Q: What is the target here, and what does the work begin from? The target is the PTS sugar transporter subunit IIB from Clostridia, possibly one domain of a longer protein.
Target sequence: MKIITVCGMGLGTSLMMKMNIESVLKKLGKSAQIDNVDLGSIKGVDADLIIASKEMETRLNSLKCPKIFINNLIDQSELEQKLRDFFKN
The binder is a nanobody of 116 residues, numbered here straight along its chain.
Starting binder sequence: EVQLVESGGGLVQAGGSLGLSCSASGLPFDDYRFGWYRQAPGKQREFVARIFLTGYTDYADTVKGRFTISRDNAKNTVYLQMNSLKPEDTAVYYCSSREFGSGTYWGQGTLVTVSS

A: IIB subunits help pass a phosphoryl group to the sugar a bacterium imports. The site on this one combines the start of the chain (M1, K2), an acidic loop (D46, A47, D48), a stretch from K64 to I68, and the chain's end, from K82 to N89. So it offers greasy patches around M1, P66, I68, F86 and F87, ringed by lysines and aspartates. Every structure and every effect on binding described here comes from computation, not from a laboratory measurement.

Q: The first step is Y56Q/F100Y. In the starting design, Y56 in CDR2 lies against the target's M1, and F100 in CDR3 against P66, I68 and F86. What is predicted?

A: The predicted effect is negative, so the starting design remains the working design. The model gives no reliable placement for either new side chain. Both substitutions add polarity beside greasy target residues, which may contribute, but the pair can't be separated.

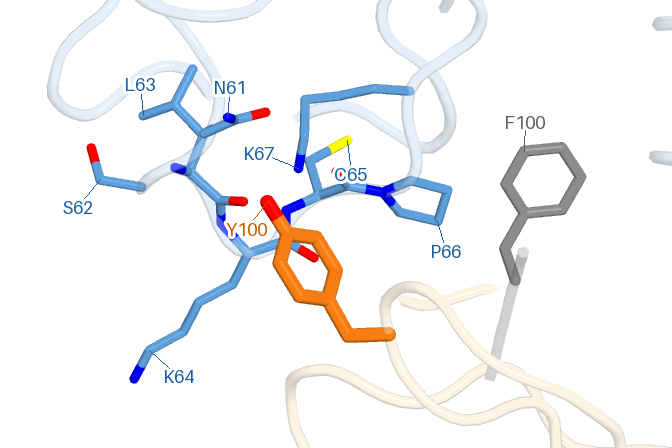
F100Y near the target's K64, C65 and P66, with the old side chain gray, the new one orange and the target blue, the variant laid onto the earlier design's pose. Each close-up shows one of several predicted models, with close polar atoms joined by dashes; the discussion ignores those that don't recur across predictions.

Q: Next is T54V alone. T54 in CDR2 sits against D46, A47 and D48, and hydrogen-bonds to D48 through both its backbone and its side chain. Does valine serve as well?

A: Not by this prediction: the effect is negative, and T54 stays. Valine's position is uncertain, but its side chain has no polar group, so losing the side-chain hydrogen bond to D48 is a plausible cost.

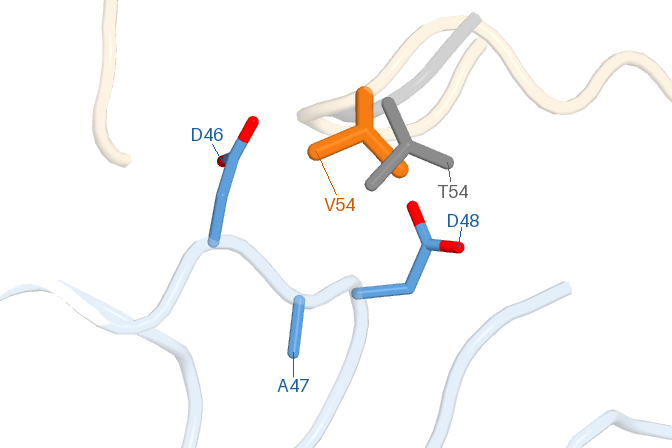
T54V beside the target's D46, A47 and D48.

Q: Then F52W. F52 in CDR2 packs against the target's D48, F86 and F87. What does a larger aromatic do?

A: Very little: the predicted effect is neutral, and the working design keeps F52. Tryptophan's exact contacts are unclear in this model. Both side chains are aromatic and greasy, which may be why the exchange is tolerated.

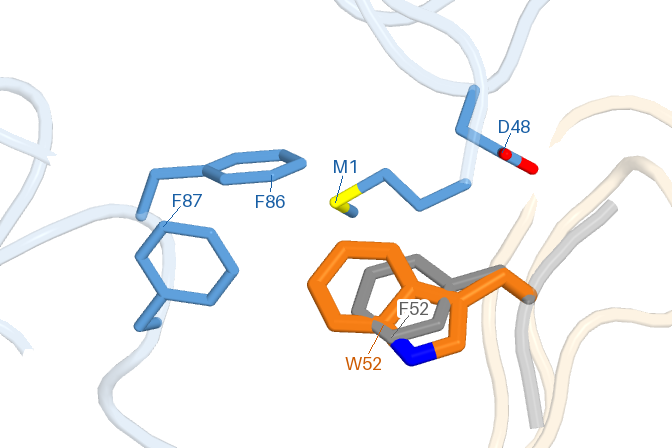
F52W beside the target's M1, D48, F86 and F87.

Q: R50Y replaces a CDR2 arginine whose side chain hydrogen-bonds to the backbone of F87 but lies near K30, another positive charge. Does removing that clash of charges help?

A: No, the predicted effect is negative and R50 stays. Tyrosine has no dependable pose, and the known contacts don't explain the result. Relief from K30 is evidently not enough.

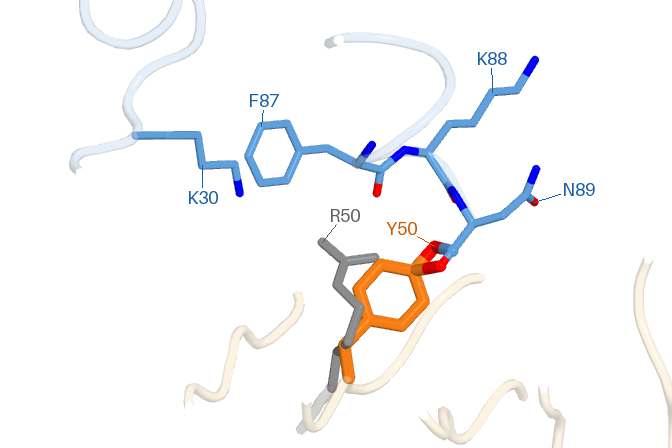
R50Y near the target's K30, F87, K88 and N89.

Q: What about F52W/T54V together? F52 covers D48, F86 and F87, while T54 holds D46, A47 and D48.

A: The pair is predicted to have a negative effect, and the working design is still the starting one. Neither new side chain is placed with confidence. Losing threonine's polar group next to D48 may again matter, though this step alone can't assign the blame.

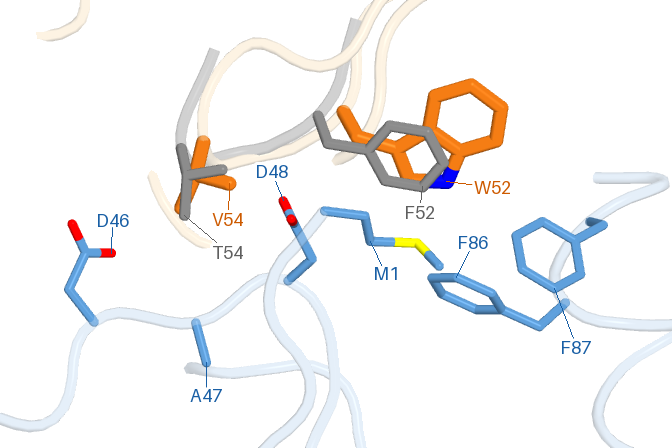
F52W/T54V beside the target's M1, D46, D48, F86 and F87.

Q: L53I changes a neighbor in CDR2. L53 hydrogen-bonds to D48 through its backbone and rests its side chain on P66. What does isoleucine do?

A: Here the predicted effect is positive, and L53I enters the working design. I53 keeps both contacts, while F52 next door gains one with M1. That extra greasy contact may help, but the contact changes are too small to explain much.

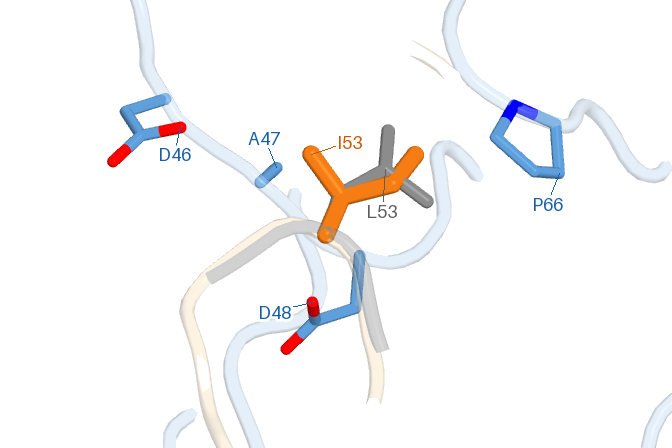
L53I beside the target's D46, A47, D48 and P66.

Q: With I53 in place, E99R/F100Y alters CDR3. E99 has no lasting contact with the target, and F100 now lies against P66 and F86. How does the pair fare?

A: Its predicted effect is negative, so E99 and F100 stay. Neither replacement settles into a trustworthy position. Arginine brings positive charge towards a lysine-rich stretch, a possible drawback, but the two substitutions arrive together.

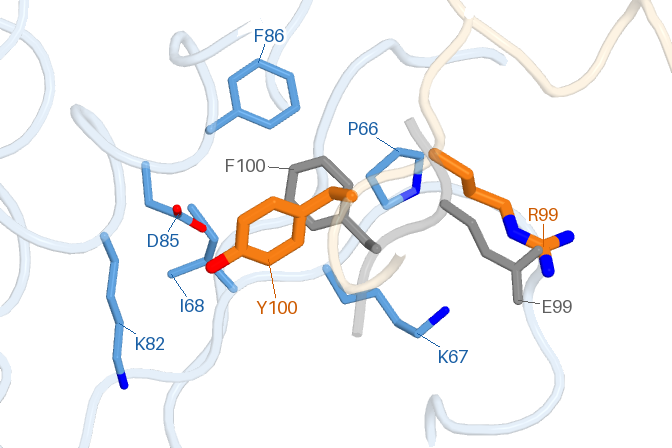
E99R/F100Y near the target's P66, K67, I68, D85 and F86.

Q: F52W/T54V returns, now alongside I53. F52 touches M1, D48, F86 and F87; T54 still packs against D46, A47 and D48, with both hydrogen bonds to D48. Does the new neighbor change the answer?

A: It doesn't rescue the pair: the predicted effect is strongly negative, and neither substitution is kept. The model is again unsure of both side chains, so its contacts can't show why the penalty is so large.

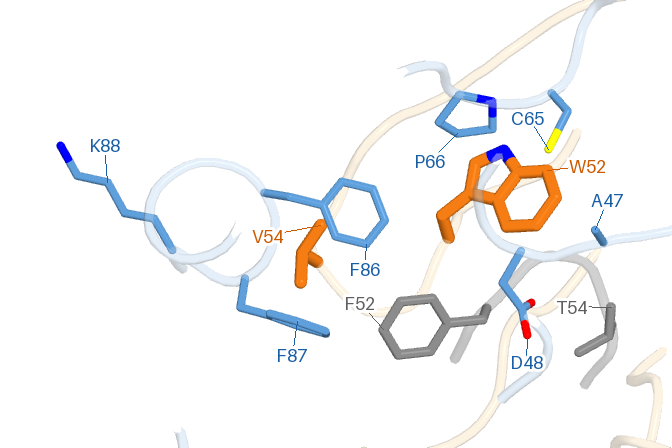
F52W/T54V near the target's D48, P66, F86 and F87.

Q: And F52W by itself in this same working design, where F52 touches M1, D48, F86 and F87?

A: Neutral again, and F52 remains. This time W52 is clearly placed and touches the same four residues. Elsewhere, R33 loses a hydrogen bond to the backbone of N89, R50 loses one to the backbone of F87, and D58 loses its salt bridge with K30. Equivalent aromatic packing may offset those losses.

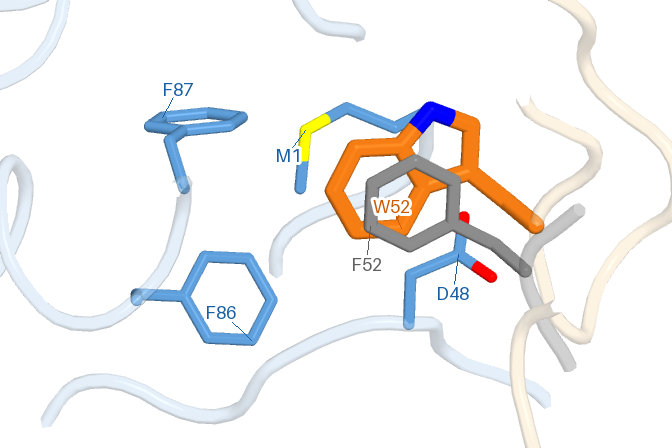
F52W against the target's M1, D48, F86 and F87.

Q: D31E/S102V pairs a CDR1 change with one in CDR3. D31 lies against K64, and S102 has no lasting target contact. What happens?

A: A positive effect is predicted, and both substitutions join the working design. E31 still lies against K64, and V102 still touches nothing steadily. Glutamate keeps the negative charge that suits a lysine, but the contacts don't reveal which substitution helps.

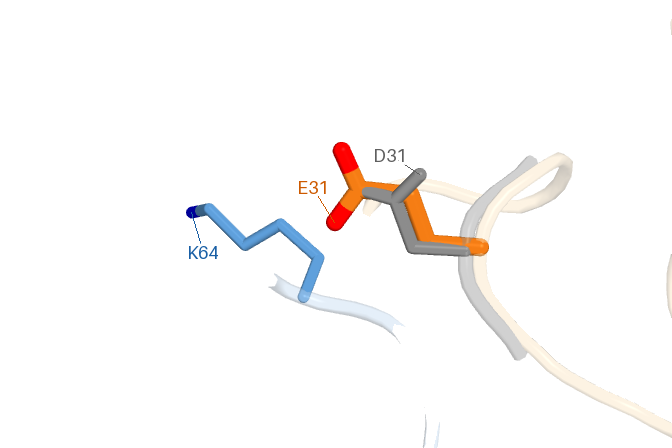
D31E beside the target's K64.

Q: Y56Q is now tried alone. Y56 packs against M1. Is the aromatic ring needed?

A: In this working design it seems so: the predicted effect is strongly negative, and Y56 stays. Glutamine has no dependable pose. It is smaller and more polar than tyrosine, so it may cover M1 less well in this setting.

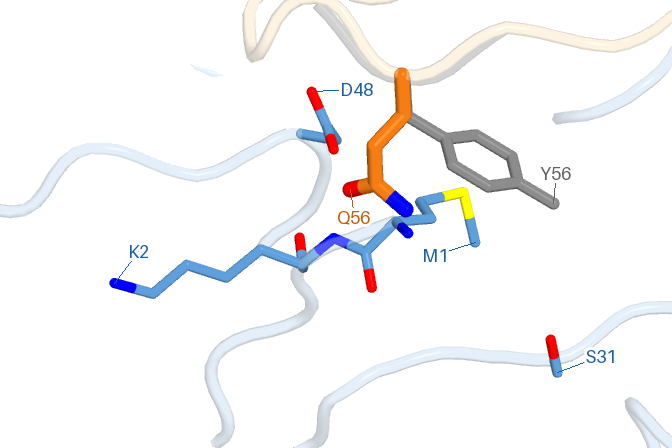
Y56Q near the target's M1, K2, S31 and D48, the variant laid onto the earlier design's pose.

Q: F52W/F100Y combines two aromatic exchanges. F52 touches M1, D48, F86 and F87, and F100 touches P66 and F86. What is the verdict?

A: The prediction turns positive, and W52 and Y100 are carried forward. W52 keeps its predecessor's contacts, while Y100 now meets I68, D85 and F86. Y56 gains a hydrogen bond to the target's Q33, and R98 packs on K88 despite their like charges. On the other side, R50 loses its bond to F87's backbone, D58 its salt bridge with K30, and R98 its packing on D85. Tyrosine can pair greasy contact with polarity near D85, a possible advantage, but the gain belongs to the pair.

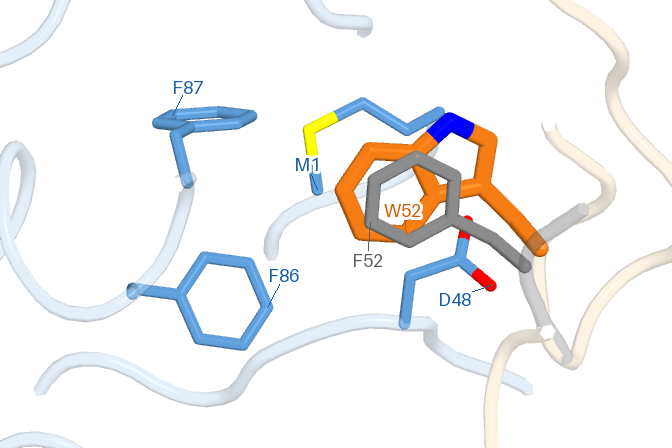
F52W against the target's M1, D48, F86 and F87.

Q: T54S/Y100H follows. T54 packs on D46, A47 and D48 and hydrogen-bonds to D48 in two ways; Y100 touches I68, D85 and F86. Can smaller side chains hold on?

A: They do less well: the predicted effect is negative, and T54 and Y100 stay. S54 retains both hydrogen bonds but loses the packing, while H100 loses contact with D85. Reduced packing is a reasonable suspect, without showing which substitution costs more.

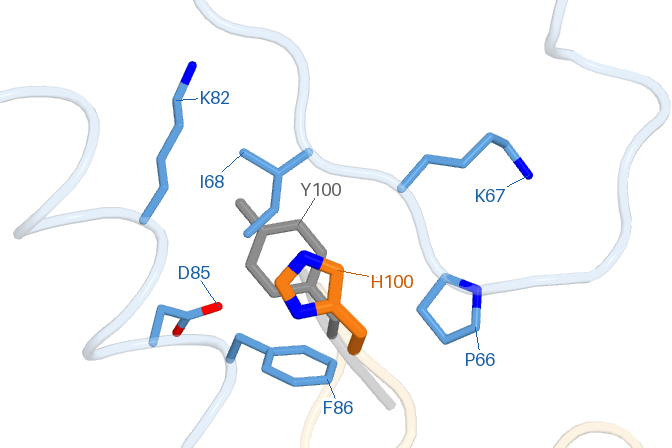
Y100H near the target's P66, I68, K82, D85 and F86.

Q: Y56Q comes back, now with W52 and Y100 nearby. Y56 packs on M1 and hydrogen-bonds to Q33. What does glutamine do in this setting?

A: Now its effect is predicted to be positive, and Q56 enters the working design. It still packs on M1, and its side chain hydrogen-bonds to M1's backbone. That polar contact may repay the lost ring. The reversal shows that the value of this substitution depends on its surroundings.

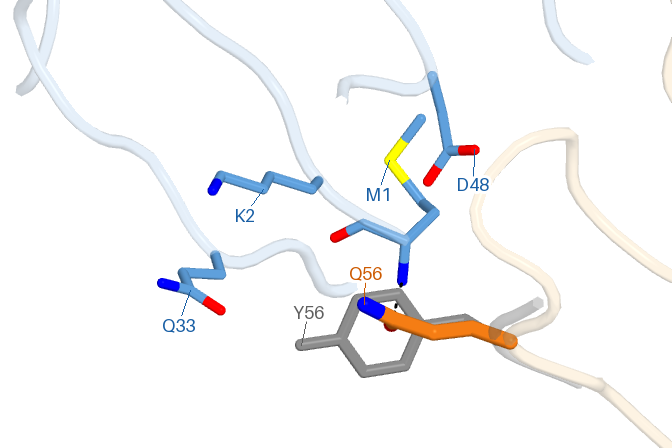
Y56Q beside the target's M1, K2, Q33 and D48.

Q: W52R puts a positive charge where W52 touches M1, D48, F86 and F87. Can arginine work there?

A: The prediction is strongly negative, and W52 stays. Arginine's pose is unreliable, but a charged side chain is probably a poor match for M1 and the two phenylalanines, even with D48 nearby.

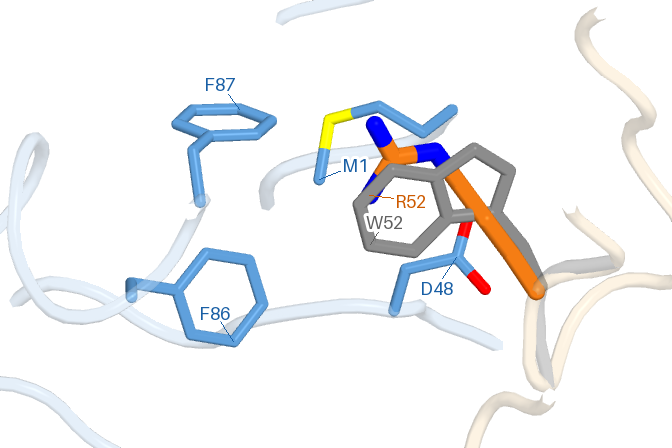
W52R near the target's M1, D48, F86 and F87, the variant laid onto the earlier design's pose.

Q: R50Y is tried again. In the current working design, R50's only listed interaction is an unfavorable closeness to K30. Is it now expendable?

A: Apparently not, since the predicted effect is strongly negative, and R50 stays. Y50 makes no lasting contact with the target. R33 exchanges a hydrogen bond to K88's backbone for packing on F86, while R98 gains a bond to K88's backbone. These contacts don't explain so large a loss.

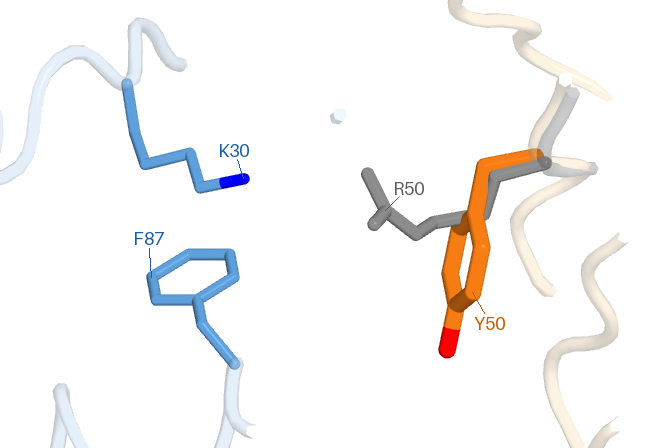
R50Y near the target's K30 and F87.

Q: R98T shortens a busy CDR3 residue. R98 has a salt bridge with D85, a hydrogen bond to that residue's backbone, and packing on K88 and N89, though K88 shares its charge. What is left with threonine?

A: Almost nothing, and the predicted effect is strongly negative; R98 stays. The binder shifts to a different pose, in which T98 only grazes D46. Threonine is short and uncharged, so it can't replace the salt bridge.

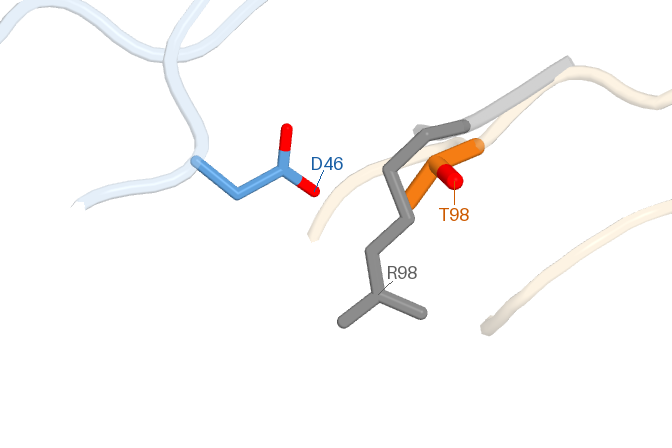
R98T near the target's D46, with the old binder laid onto the new pose.

Q: R98K keeps the positive charge at that position, where R98 engages D85, K88 and N89. Is charge enough?

A: It isn't, by this prediction: the effect is strongly negative again, and arginine remains. K98 hydrogen-bonds to the backbones of D85 and K88, but the salt bridge with D85 and the packing on K88 and N89 are gone. Arginine's larger charged group may simply engage more of this surface.

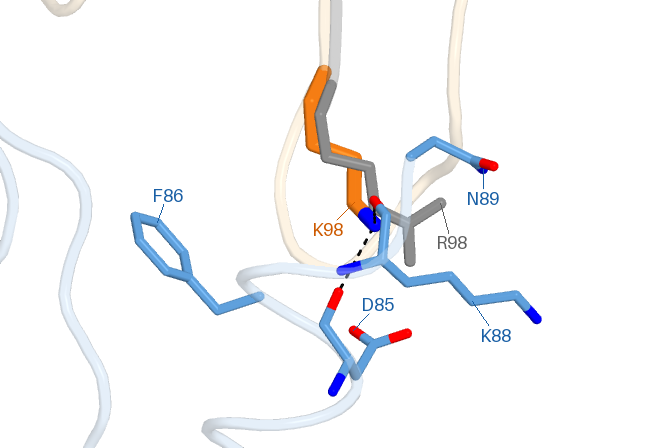
R98K near the target's D85, F86, K88 and N89.

Q: T54V/E99R pairs two substitutions already seen in other company. T54 packs on D46, A47 and D48 and bonds twice to D48; E99 still has no lasting contact. What now?

A: Together they are predicted to have a positive effect, and both are kept. V54 retains the packing and the backbone hydrogen bond, losing only the side-chain one. R99's side chain hydrogen-bonds to K64's backbone and packs on P66, although K67 is a like charge nearby. I53 gains packing on D48, R50 a bond to N89's backbone, and R98 one to K88's backbone. Against that, E31 loses its salt bridge with K64 and Q56 its packing on M1, while R50 is no longer close to K30. R99's new contacts may outweigh the losses, but no step isolates either substitution here.

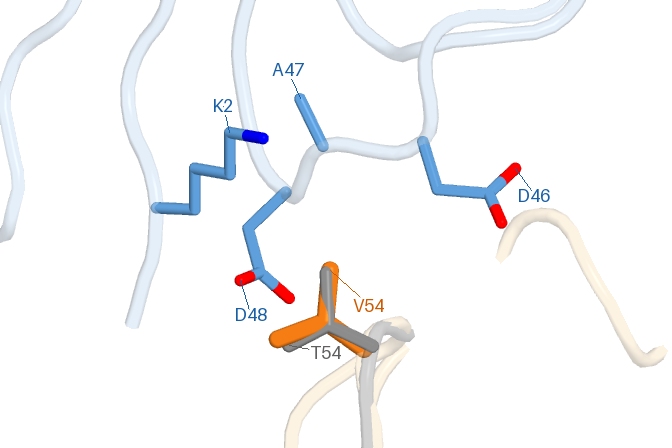
T54V beside the target's K2, D46, A47 and D48.

Q: Where does that leave the working design?

A: This last version is the overall best, with a predicted effect strongly positive relative to the start. It carries D31E, F52W, L53I, T54V, Y56Q, E99R, F100Y and S102V, and its modelled interface is confident.
Final binder sequence: EVQLVESGGGLVQAGGSLGLSCSASGLPFDEYRFGWYRQAPGKQREFVARIWIVGQTDYADTVKGRFTISRDNAKNTVYLQMNSLKPEDTAVYYCSSRRYGVGTYWGQGTLVTVSS

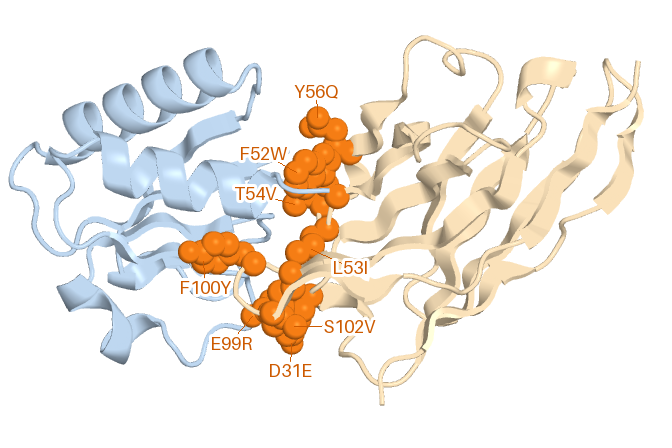
The whole final complex, with the target pale blue, the binder pale orange, and the side chains that differ from the start shown as orange spheres.

Q: What, then, does this target want from a binder?

A: The predictions favor an arginine at 98 above all, reaching D85 and the chain's end; neither threonine nor lysine replaces it. They also favor arginine at 50, where tyrosine fails twice for reasons the contacts leave unclear. Position 52 needs a broad aromatic for M1, F86 and F87: phenylalanine and tryptophan score alike when exchanged alone, while arginine is strongly disfavored. Position 100 also suits an aromatic, with tyrosine favored only alongside W52, and histidine tested only with T54S.

At 53, isoleucine is favored over leucine against P66. Position 54 should pack on the D46 to D48 loop and keep its backbone hydrogen bond to D48; valine pays off only in the final pairing with R99, whose own share is unknown. An acidic residue at 31 suits K64, though glutamate's gain came with S102V. Glutamine at 56 is favored only once W52 and Y100 are present.

What to avoid is charge in the greasy pocket at 52, a shortened side chain at 98, and the assumption that a substitution judged in one setting will behave the same in another.